Fitting a nanobody to a globin from Rhodobacterales

The surface this nanobody covers is mostly helical, with a short stretch of loop at one edge, and it mixes charged side chains with exposed aromatic ones. It belongs to a globin domain-containing protein from Rhodobacterales. All structures and outcomes here are model predictions, and experiments might show different effects on binding.

Target sequence: MTPDEIKALQMNFARIYPVKHSVAKSFYDKLFELAPGVRALFPDDMREQREKLADTLAFIVKNLDQPDKMELAVSSMARRHAGYGALPSHLPVVGEALIFALEDQSAGQMTPLEHDAWLKAYGRISDMMVDQLPKEG

Starting nanobody: QVQLAETGGGLVQPGGARTLSCAASESISSILFIGWYRQAPGKPRELVAEINFLGGTRYGDSLKGRFTISRDNAANTVNLQMNNLAPEDTALYYCNAFVIREDDAGDYWGQGTQVTVSS

Predicted starting complex, target first:
Amino acid sequence: MTPDEIKALQMNFARIYPVKHSVAKSFYDKLFELAPGVRALFPDDMREQREKLADTLAFIVKNLDQPDKMELAVSSMARRHAGYGALPSHLPVVGEALIFALEDQSAGQMTPLEHDAWLKAYGRISDMMVDQLPKEG
Amino acid sequence: QVQLAETGGGLVQPGGARTLSCAASESISSILFIGWYRQAPGKPRELVAEINFLGGTRYGDSLKGRFTISRDNAANTVNLQMNNLAPEDTALYYCNAFVIREDDAGDYWGQGTQVTVSS
Repeated sequence: MTPDEIKALQMNFARIYPVKHSVAKSFYDKLFELAPGVRALFPDDMREQREKLADTLAFIVKNLDQPDKMELAVSSMARRHAGYGALPSHLPVVGEALIFALEDQSAGQMTPLEHDAWLKAYGRISDMMVDQLPKEG
Repeated sequence: QVQLAETGGGLVQPGGARTLSCAASESISSILFIGWYRQAPGKPRELVAEINFLGGTRYGDSLKGRFTISRDNAANTVNLQMNNLAPEDTALYYCNAFVIREDDAGDYWGQGTQVTVSS
């Protein structure tokens, strides 16, 4: 990612930071709409899950310019998700739900540069995660 | 930043039982994944048991039904009940915590506690 793309993403996240828990709610609502079959991987009460997603987003955004630190954390997280049933085929729909939630909570103020920067950031996270997930068939 | 302290190791007879305890310097309800790994001499470290912040658990493949992980929120500990111990369970047992927060992310490890099952 370029410095301008990182800055654009960080500026968008600064605007949505006060509502990051609403972003997390929008994400899970959309994820379960797009892929009802993954709902069984999650608890009935989603409050703690939403809080951890919000913390994870903040960490990712803050560390976009520190790829070694990011890779260590993401790889460790991905290895554990494999143990709880995550598959590479889940990652595209997760990305779609994430971009939707960010747009949903940006009050129409997400620029094309910001949107593309989020797509690139998720693409890099997704690539790191695929390396740790089971190969599908 | 997260400090972990293991207790409960020692010498055990074959077929015996033992409970290991891991105390954390922070609330265990705020830790994404916390659990136990073990390493026998000359072997790689391996997962024994893990519990996530939502109460879900996973276990190492060779440990089916003999080991149980649980958390005690009041004591702020994660406990490993080990039953029907055999000499192959002899290892250094490590508590591990994985955390992601806005300013802090990564794996944290305790110093380990030795469990030795007499042959």

Numbering runs sequentially along each chain rather than following an antibody scheme. Every swap is in the binder, and each round builds on the best design so far.

The first round combines L54F and R58Q in CDR2 with F98W in CDR3. Leu54 rests on the target's Pro43, Arg58 on its Arg80, Gly83 and Tyr84, and Phe98 on its Ser76, Met77 and Arg80. The variant comes out behind in the prediction. It cannot be placed reliably on the target; the larger rings may crowd the interface, but no swap can be singled out.

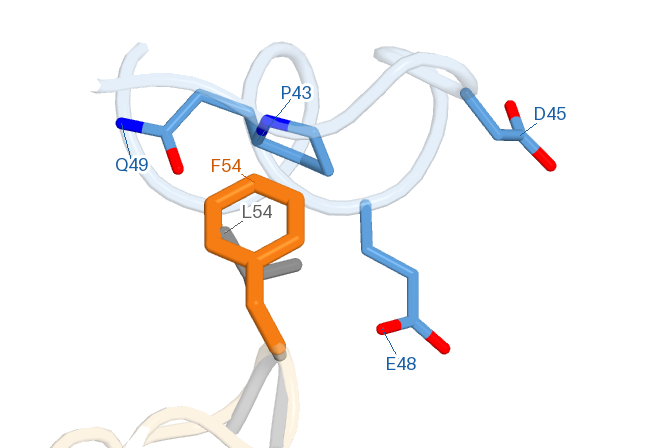
L54F overlaid on the earlier pose near the target's Pro43, Asp45, Glu48 and Gln49, with the old side chain gray, the new one orange and target residues blue. Here and below, any dashes link polar atoms that lie close in one sampled model; only those that persist from model to model count as bonds in the text.

Next come R101S and D107T in CDR3. Arg101 only grazes the target's Asp55 and Phe59, while Asp107 hydrogen-bonds to its Ser76 and forms a salt bridge with its Arg80. Predicted affinity is about unchanged, and the starting design stays. Ser101 remains peripheral, Thr107 gives up both polar links, and the binder's Glu50 and Arg58 stop packing against Arg80. The Asp107 bridge seems dispensable here.

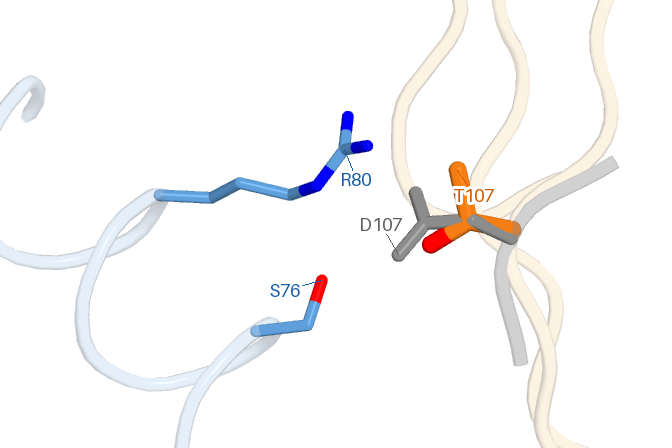
D107T beside the target's Ser76 and Arg80.

S29K in CDR1 is paired with E50I in CDR2. Ser29 brushes the target's Lys52; Glu50 makes a salt bridge with its Arg80 and a hydrogen bond to its Tyr84. By the model, this pair is less likely to bind. No dependable pose emerges. Isoleucine cannot supply either polar bond, and the added lysine may be repelled by Lys52, so either could be responsible.

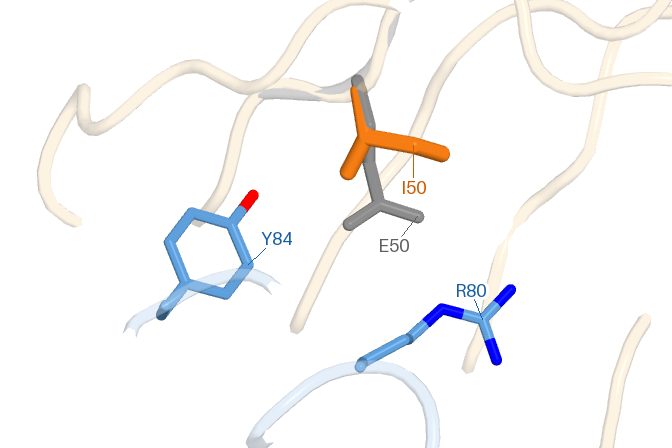
E50I overlaid on the earlier pose, with the target's Arg80 and Tyr84.

F53L changes a CDR2 ring that lies against the target's Glu48, Gln49 and Lys52. Predicted affinity increases, and this becomes the best design so far. Leu53 still packs against Glu48 and Lys52 but lets go of Gln49. A smaller side chain probably sits more comfortably among these polar residues.

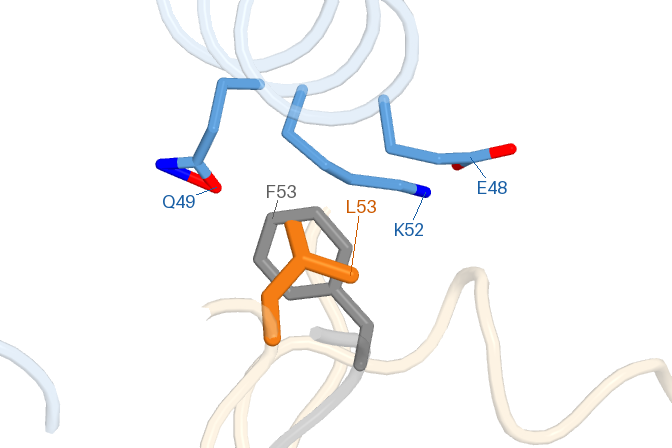
F53L among the target's Glu48, Gln49 and Lys52.

R58K is then tried alone. Arg58 lies on the target's Gly83 and Tyr84 and against its Arg80, despite their shared charge. The swap comes out behind in the prediction, with no trustworthy pose. Since lysine keeps the charge, what matters is probably arginine's reach and its flat guanidinium group, which suits stacking.

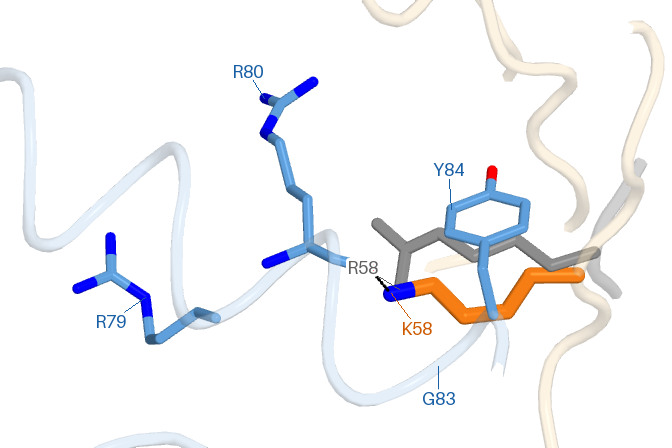
R58K near the target's Arg79, Arg80, Gly83 and Tyr84.

The following round brings L54W and I100F. Leu54 now touches the target's Phe42, Pro43 and Gln49, and Ile100 in CDR3 nestles against its Thr56, Phe59 and Met77. Predicted affinity decreases sharply. The model finds no convincing placement, perhaps because one or both sites lack room for a large ring.

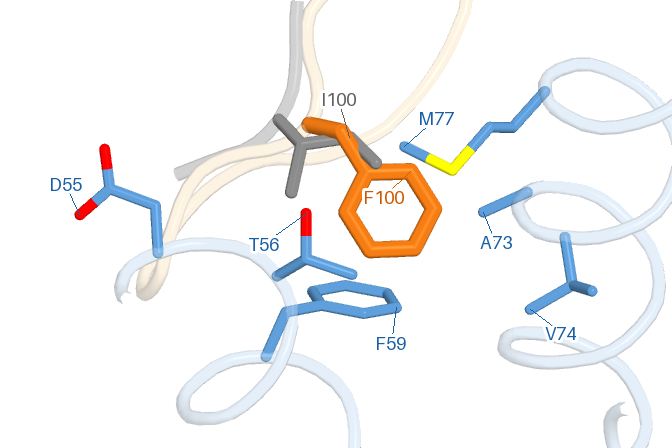
I100F with the target's Asp55, Thr56, Phe59, Ala73, Val74 and Met77.

N96R and R101Q both fall in CDR3. Asn96 hydrogen-bonds to the target's Arg80, while Arg101 skims its Asp55 and Phe59. This variant is much less likely to bind, by the model, and its pose is uncertain. N96R is the likelier cause, since it would replace a hydrogen-bond partner of Arg80 with a bulky like charge.

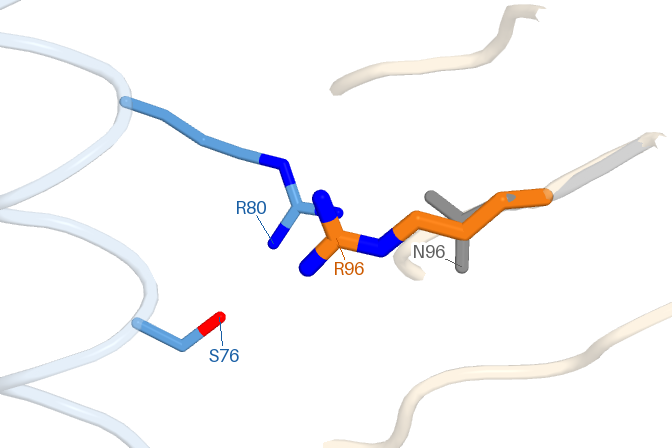
N96R overlaid on the earlier pose, with the target's Ser76 and Arg80.

E50F acts alone on the glutamate that ties together the target's Arg80 and Tyr84. It comes out far behind in the prediction, without a reliable pose. Phenylalanine adds bulk while offering neither a negative charge nor side-chain hydrogen bonds, which suggests this spot needs its polar partner.

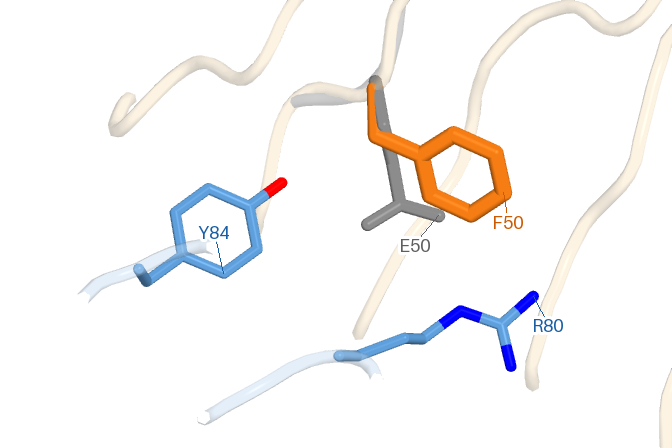
E50F overlaid on the earlier pose, with the target's Arg80 and Tyr84.

L53N comes with V99N. Leu53 leans on the target's Glu48 and Lys52, whereas Val99 in CDR3 has no lasting contact. The prediction is essentially level, so neither swap is kept. Asn53 only brushes Glu48 and Gln49, and Asn99 gains a hydrogen bond to Lys52, which may offset the lost packing.

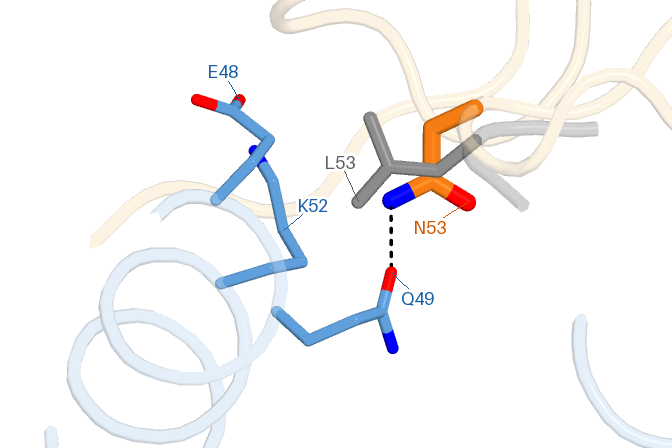
L53N beside the target's Glu48, Gln49 and Lys52.

L53N returns with G56R and R101T. Leu53 again starts against the target's Glu48 and Lys52, Gly56 in CDR2 scarcely reaches its Tyr84, and Arg101 grazes its Asp55 and Phe59. The trio comes out ahead in the prediction and is carried forward. Arg56 packs against Tyr84 and hydrogen-bonds to its backbone, while Asn53 and Thr101 make only light contact. The arginine is the plausible source of the gain, though it is not tested alone.

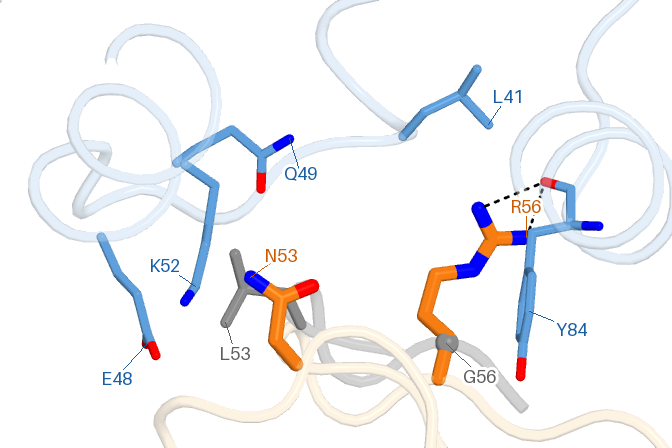
L53N and G56R with the target's Leu41, Glu48, Gln49, Lys52 and Tyr84.

Next are F33N and R56K. Phe33 in CDR1 covers the target's Arg80, His81 and Tyr84, and Arg56 holds Tyr84 by both ring and backbone. Predicted affinity decreases. Asn33 reaches only Arg80, and Lys56 keeps the packing but loses the hydrogen bond. Both swaps loosen the hold on Tyr84, which probably accounts for the decline.

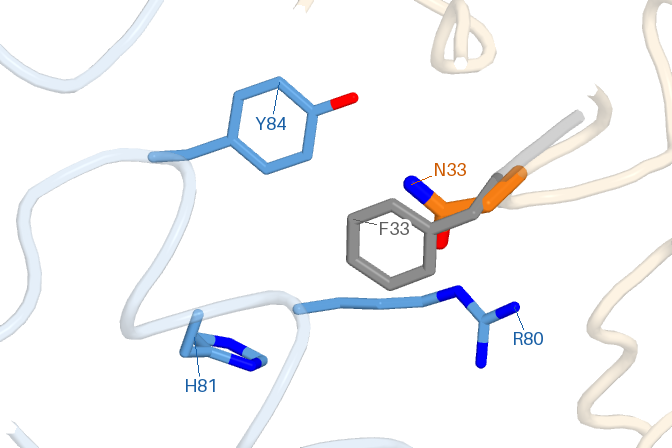
F33N beside the target's Arg80, His81 and Tyr84.

L32N and L54P replace two leucines, Leu32 in CDR1 against the target's Lys52 and Leu54 against its Pro43 and Gln49. The model rates this design more likely to bind, making it the best so far. Asn32 hydrogen-bonds to Lys52, Pro54 rests on Gln49, and the binder's Asp107 loses its bond to the target's Ser76. A polar partner for the lysine may help, as may a stiffer CDR2.

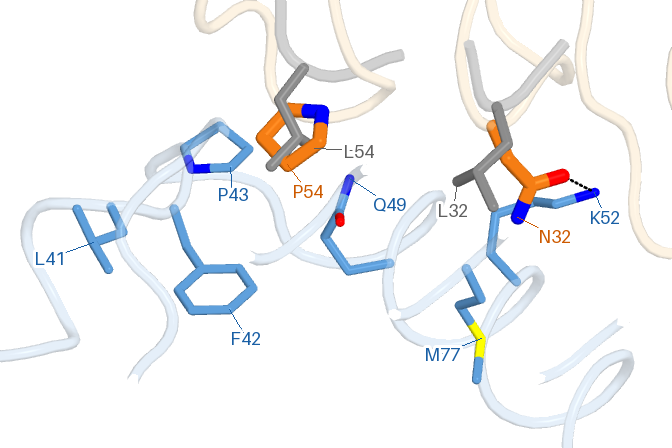
L54P and L32N with the target's Leu41, Phe42, Pro43, Gln49, Lys52 and Met77.

E102R and D104G alter two CDR3 acids. Glu102 forms salt bridges with the target's Lys20 and Lys62, hydrogen-bonds to its Tyr17 and packs there and on Ala58, though close to its Asp55. Asp104 only skirts the target's Phe59 and Lys69. The pair falls far behind in the prediction. Arg102 keeps the Tyr17 bond but loses the bridges and puts a positive charge near Lys20, the likely main cost. Gly104 makes little contact, and the binder's Arg56 loses its bond to the target's Tyr84 backbone.

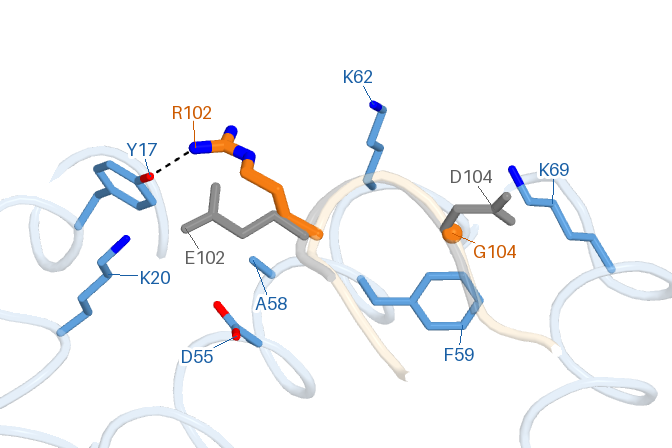
E102R and D104G with the target's Tyr17, Lys20, Asp55, Ala58, Phe59, Lys62 and Lys69.

S29N changes a serine that now just reaches the target's Glu48. Predicted affinity holds about steady, and the swap is set aside. Asn29 packs against Glu48, but the binder's Arg56 again loses its bond to the target's Tyr84 backbone, so the changes may cancel.

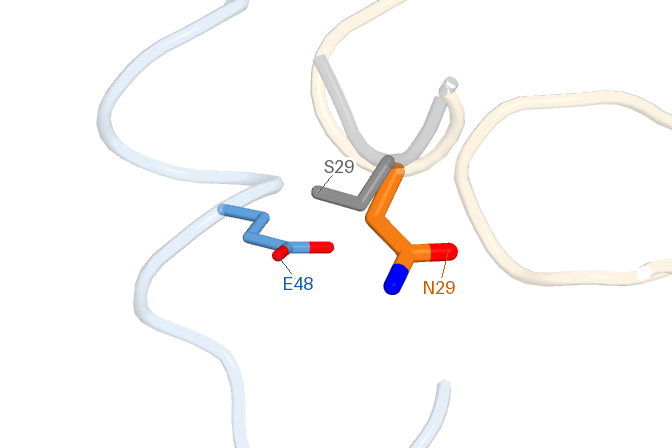
S29N next to the target's Glu48.

P54T and R58A follow. Pro54 sits on the target's Gln49, and Arg58 spans its Arg80, Gly83 and Tyr84. By the model, binding becomes far less likely. Thr54 touches Pro43 as well as Gln49, while Ala58 keeps Gly83 and Tyr84 but cannot reach Arg80. Losing the arginine probably matters, as it did with R58K, and losing proline's rigidity may add to it.

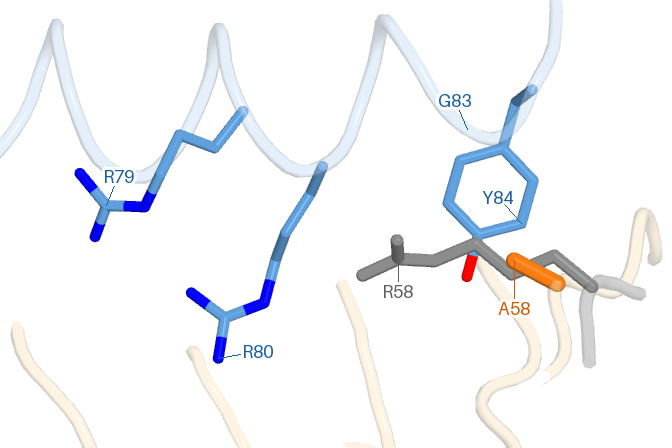
R58A near the target's Arg79, Arg80, Gly83 and Tyr84.

Another round combines P54L, R56N and N96Q. Pro54 contacts the target's Gln49, Arg56 packs on its Leu41 and Tyr84 and bonds to the latter's backbone, and Asn96 hydrogen-bonds to its Arg80. Predicted affinity decreases steeply, and no pose is credible. Two swaps disturb positions changed in earlier gains and the third lengthens a partner of Arg80, so the blame cannot be divided.

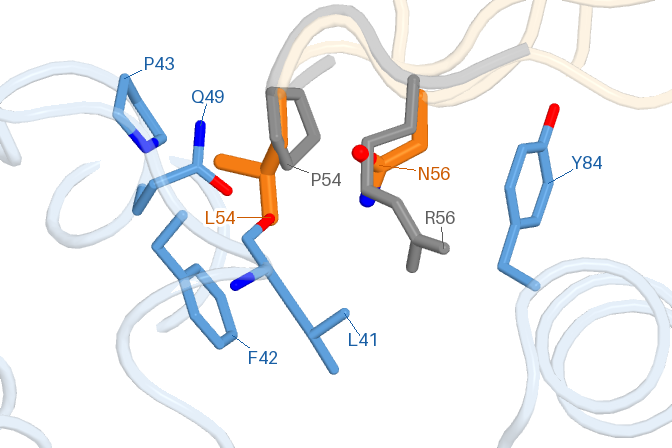
P54L and R56N overlaid on the earlier pose, with the target's Leu41, Phe42, Pro43, Gln49 and Tyr84.

I28V is tried together with S29N. Ile28 in CDR1 has no persistent target contact, and Ser29 grazes the target's Glu48. This combination comes out ahead in the prediction and is kept. Asn29 packs on Glu48, Val28 stays off the target, and the binder's Asn53 gains a backbone hydrogen bond with the target's Gln49. Since S29N alone was neutral, Val28 seems to contribute, perhaps by resettling the loop; its contacts do not explain how.

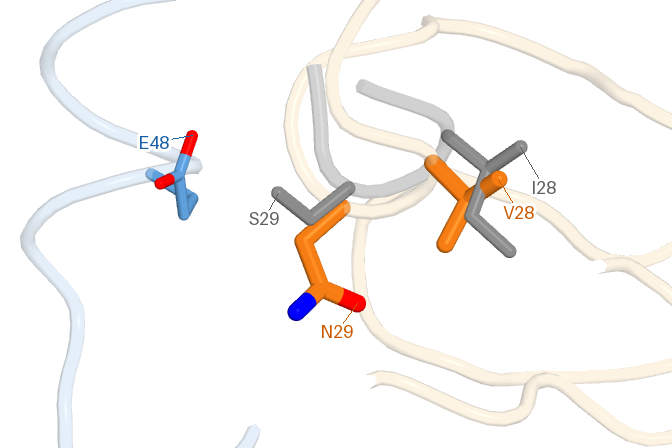
S29N and I28V near the target's Glu48.

That design is the best overall. It carries I28V, S29N, L32N, F53N, L54P, G56R and R101T, has a confidently modelled interface, and comes out far ahead of the start in the prediction.

Final nanobody: QVQLAETGGGLVQPGGARTLSCAASESVNSINFIGWYRQAPGKPRELVAEINNPGRTRYGDSLKGRFTISRDNAANTVNLQMNNLAPEDTALYYCNAFVITEDDAGDYWGQGTQVTVSS

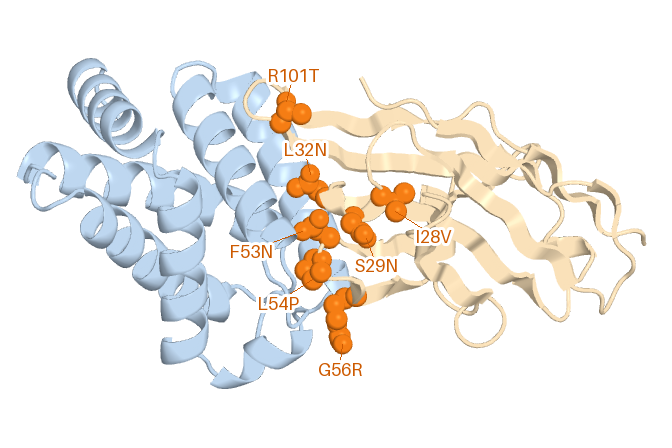
The whole final complex, with the target pale blue, the binder pale orange and side chains that differ from the start as orange spheres.

The predictions favor a binder that surrounds the target's Arg80 and Tyr84, with an acid at binder position 50, an aromatic ring at 33, a short amide at 96 and arginines at 56 and 58. Along the target's Glu48, Gln49 and Lys52, they favor compact residues: asparagines at binder positions 29, 32 and 53 and proline at 54, supported by valine at 28. In CDR3, the preferred design keeps Phe98 on the target's Met77, Ile100 on its Thr56 and Phe59, and Glu102 between its Lys20 and Lys62, while positions 101 and 107 look more forgiving.

The predictions argue against hydrophobic replacements for the binder's Glu50 and against lysine in place of its Arg58. They also discourage larger rings at 54, 98 or 100 and positive charges at 96 or 102, although those swaps were only tried alongside others.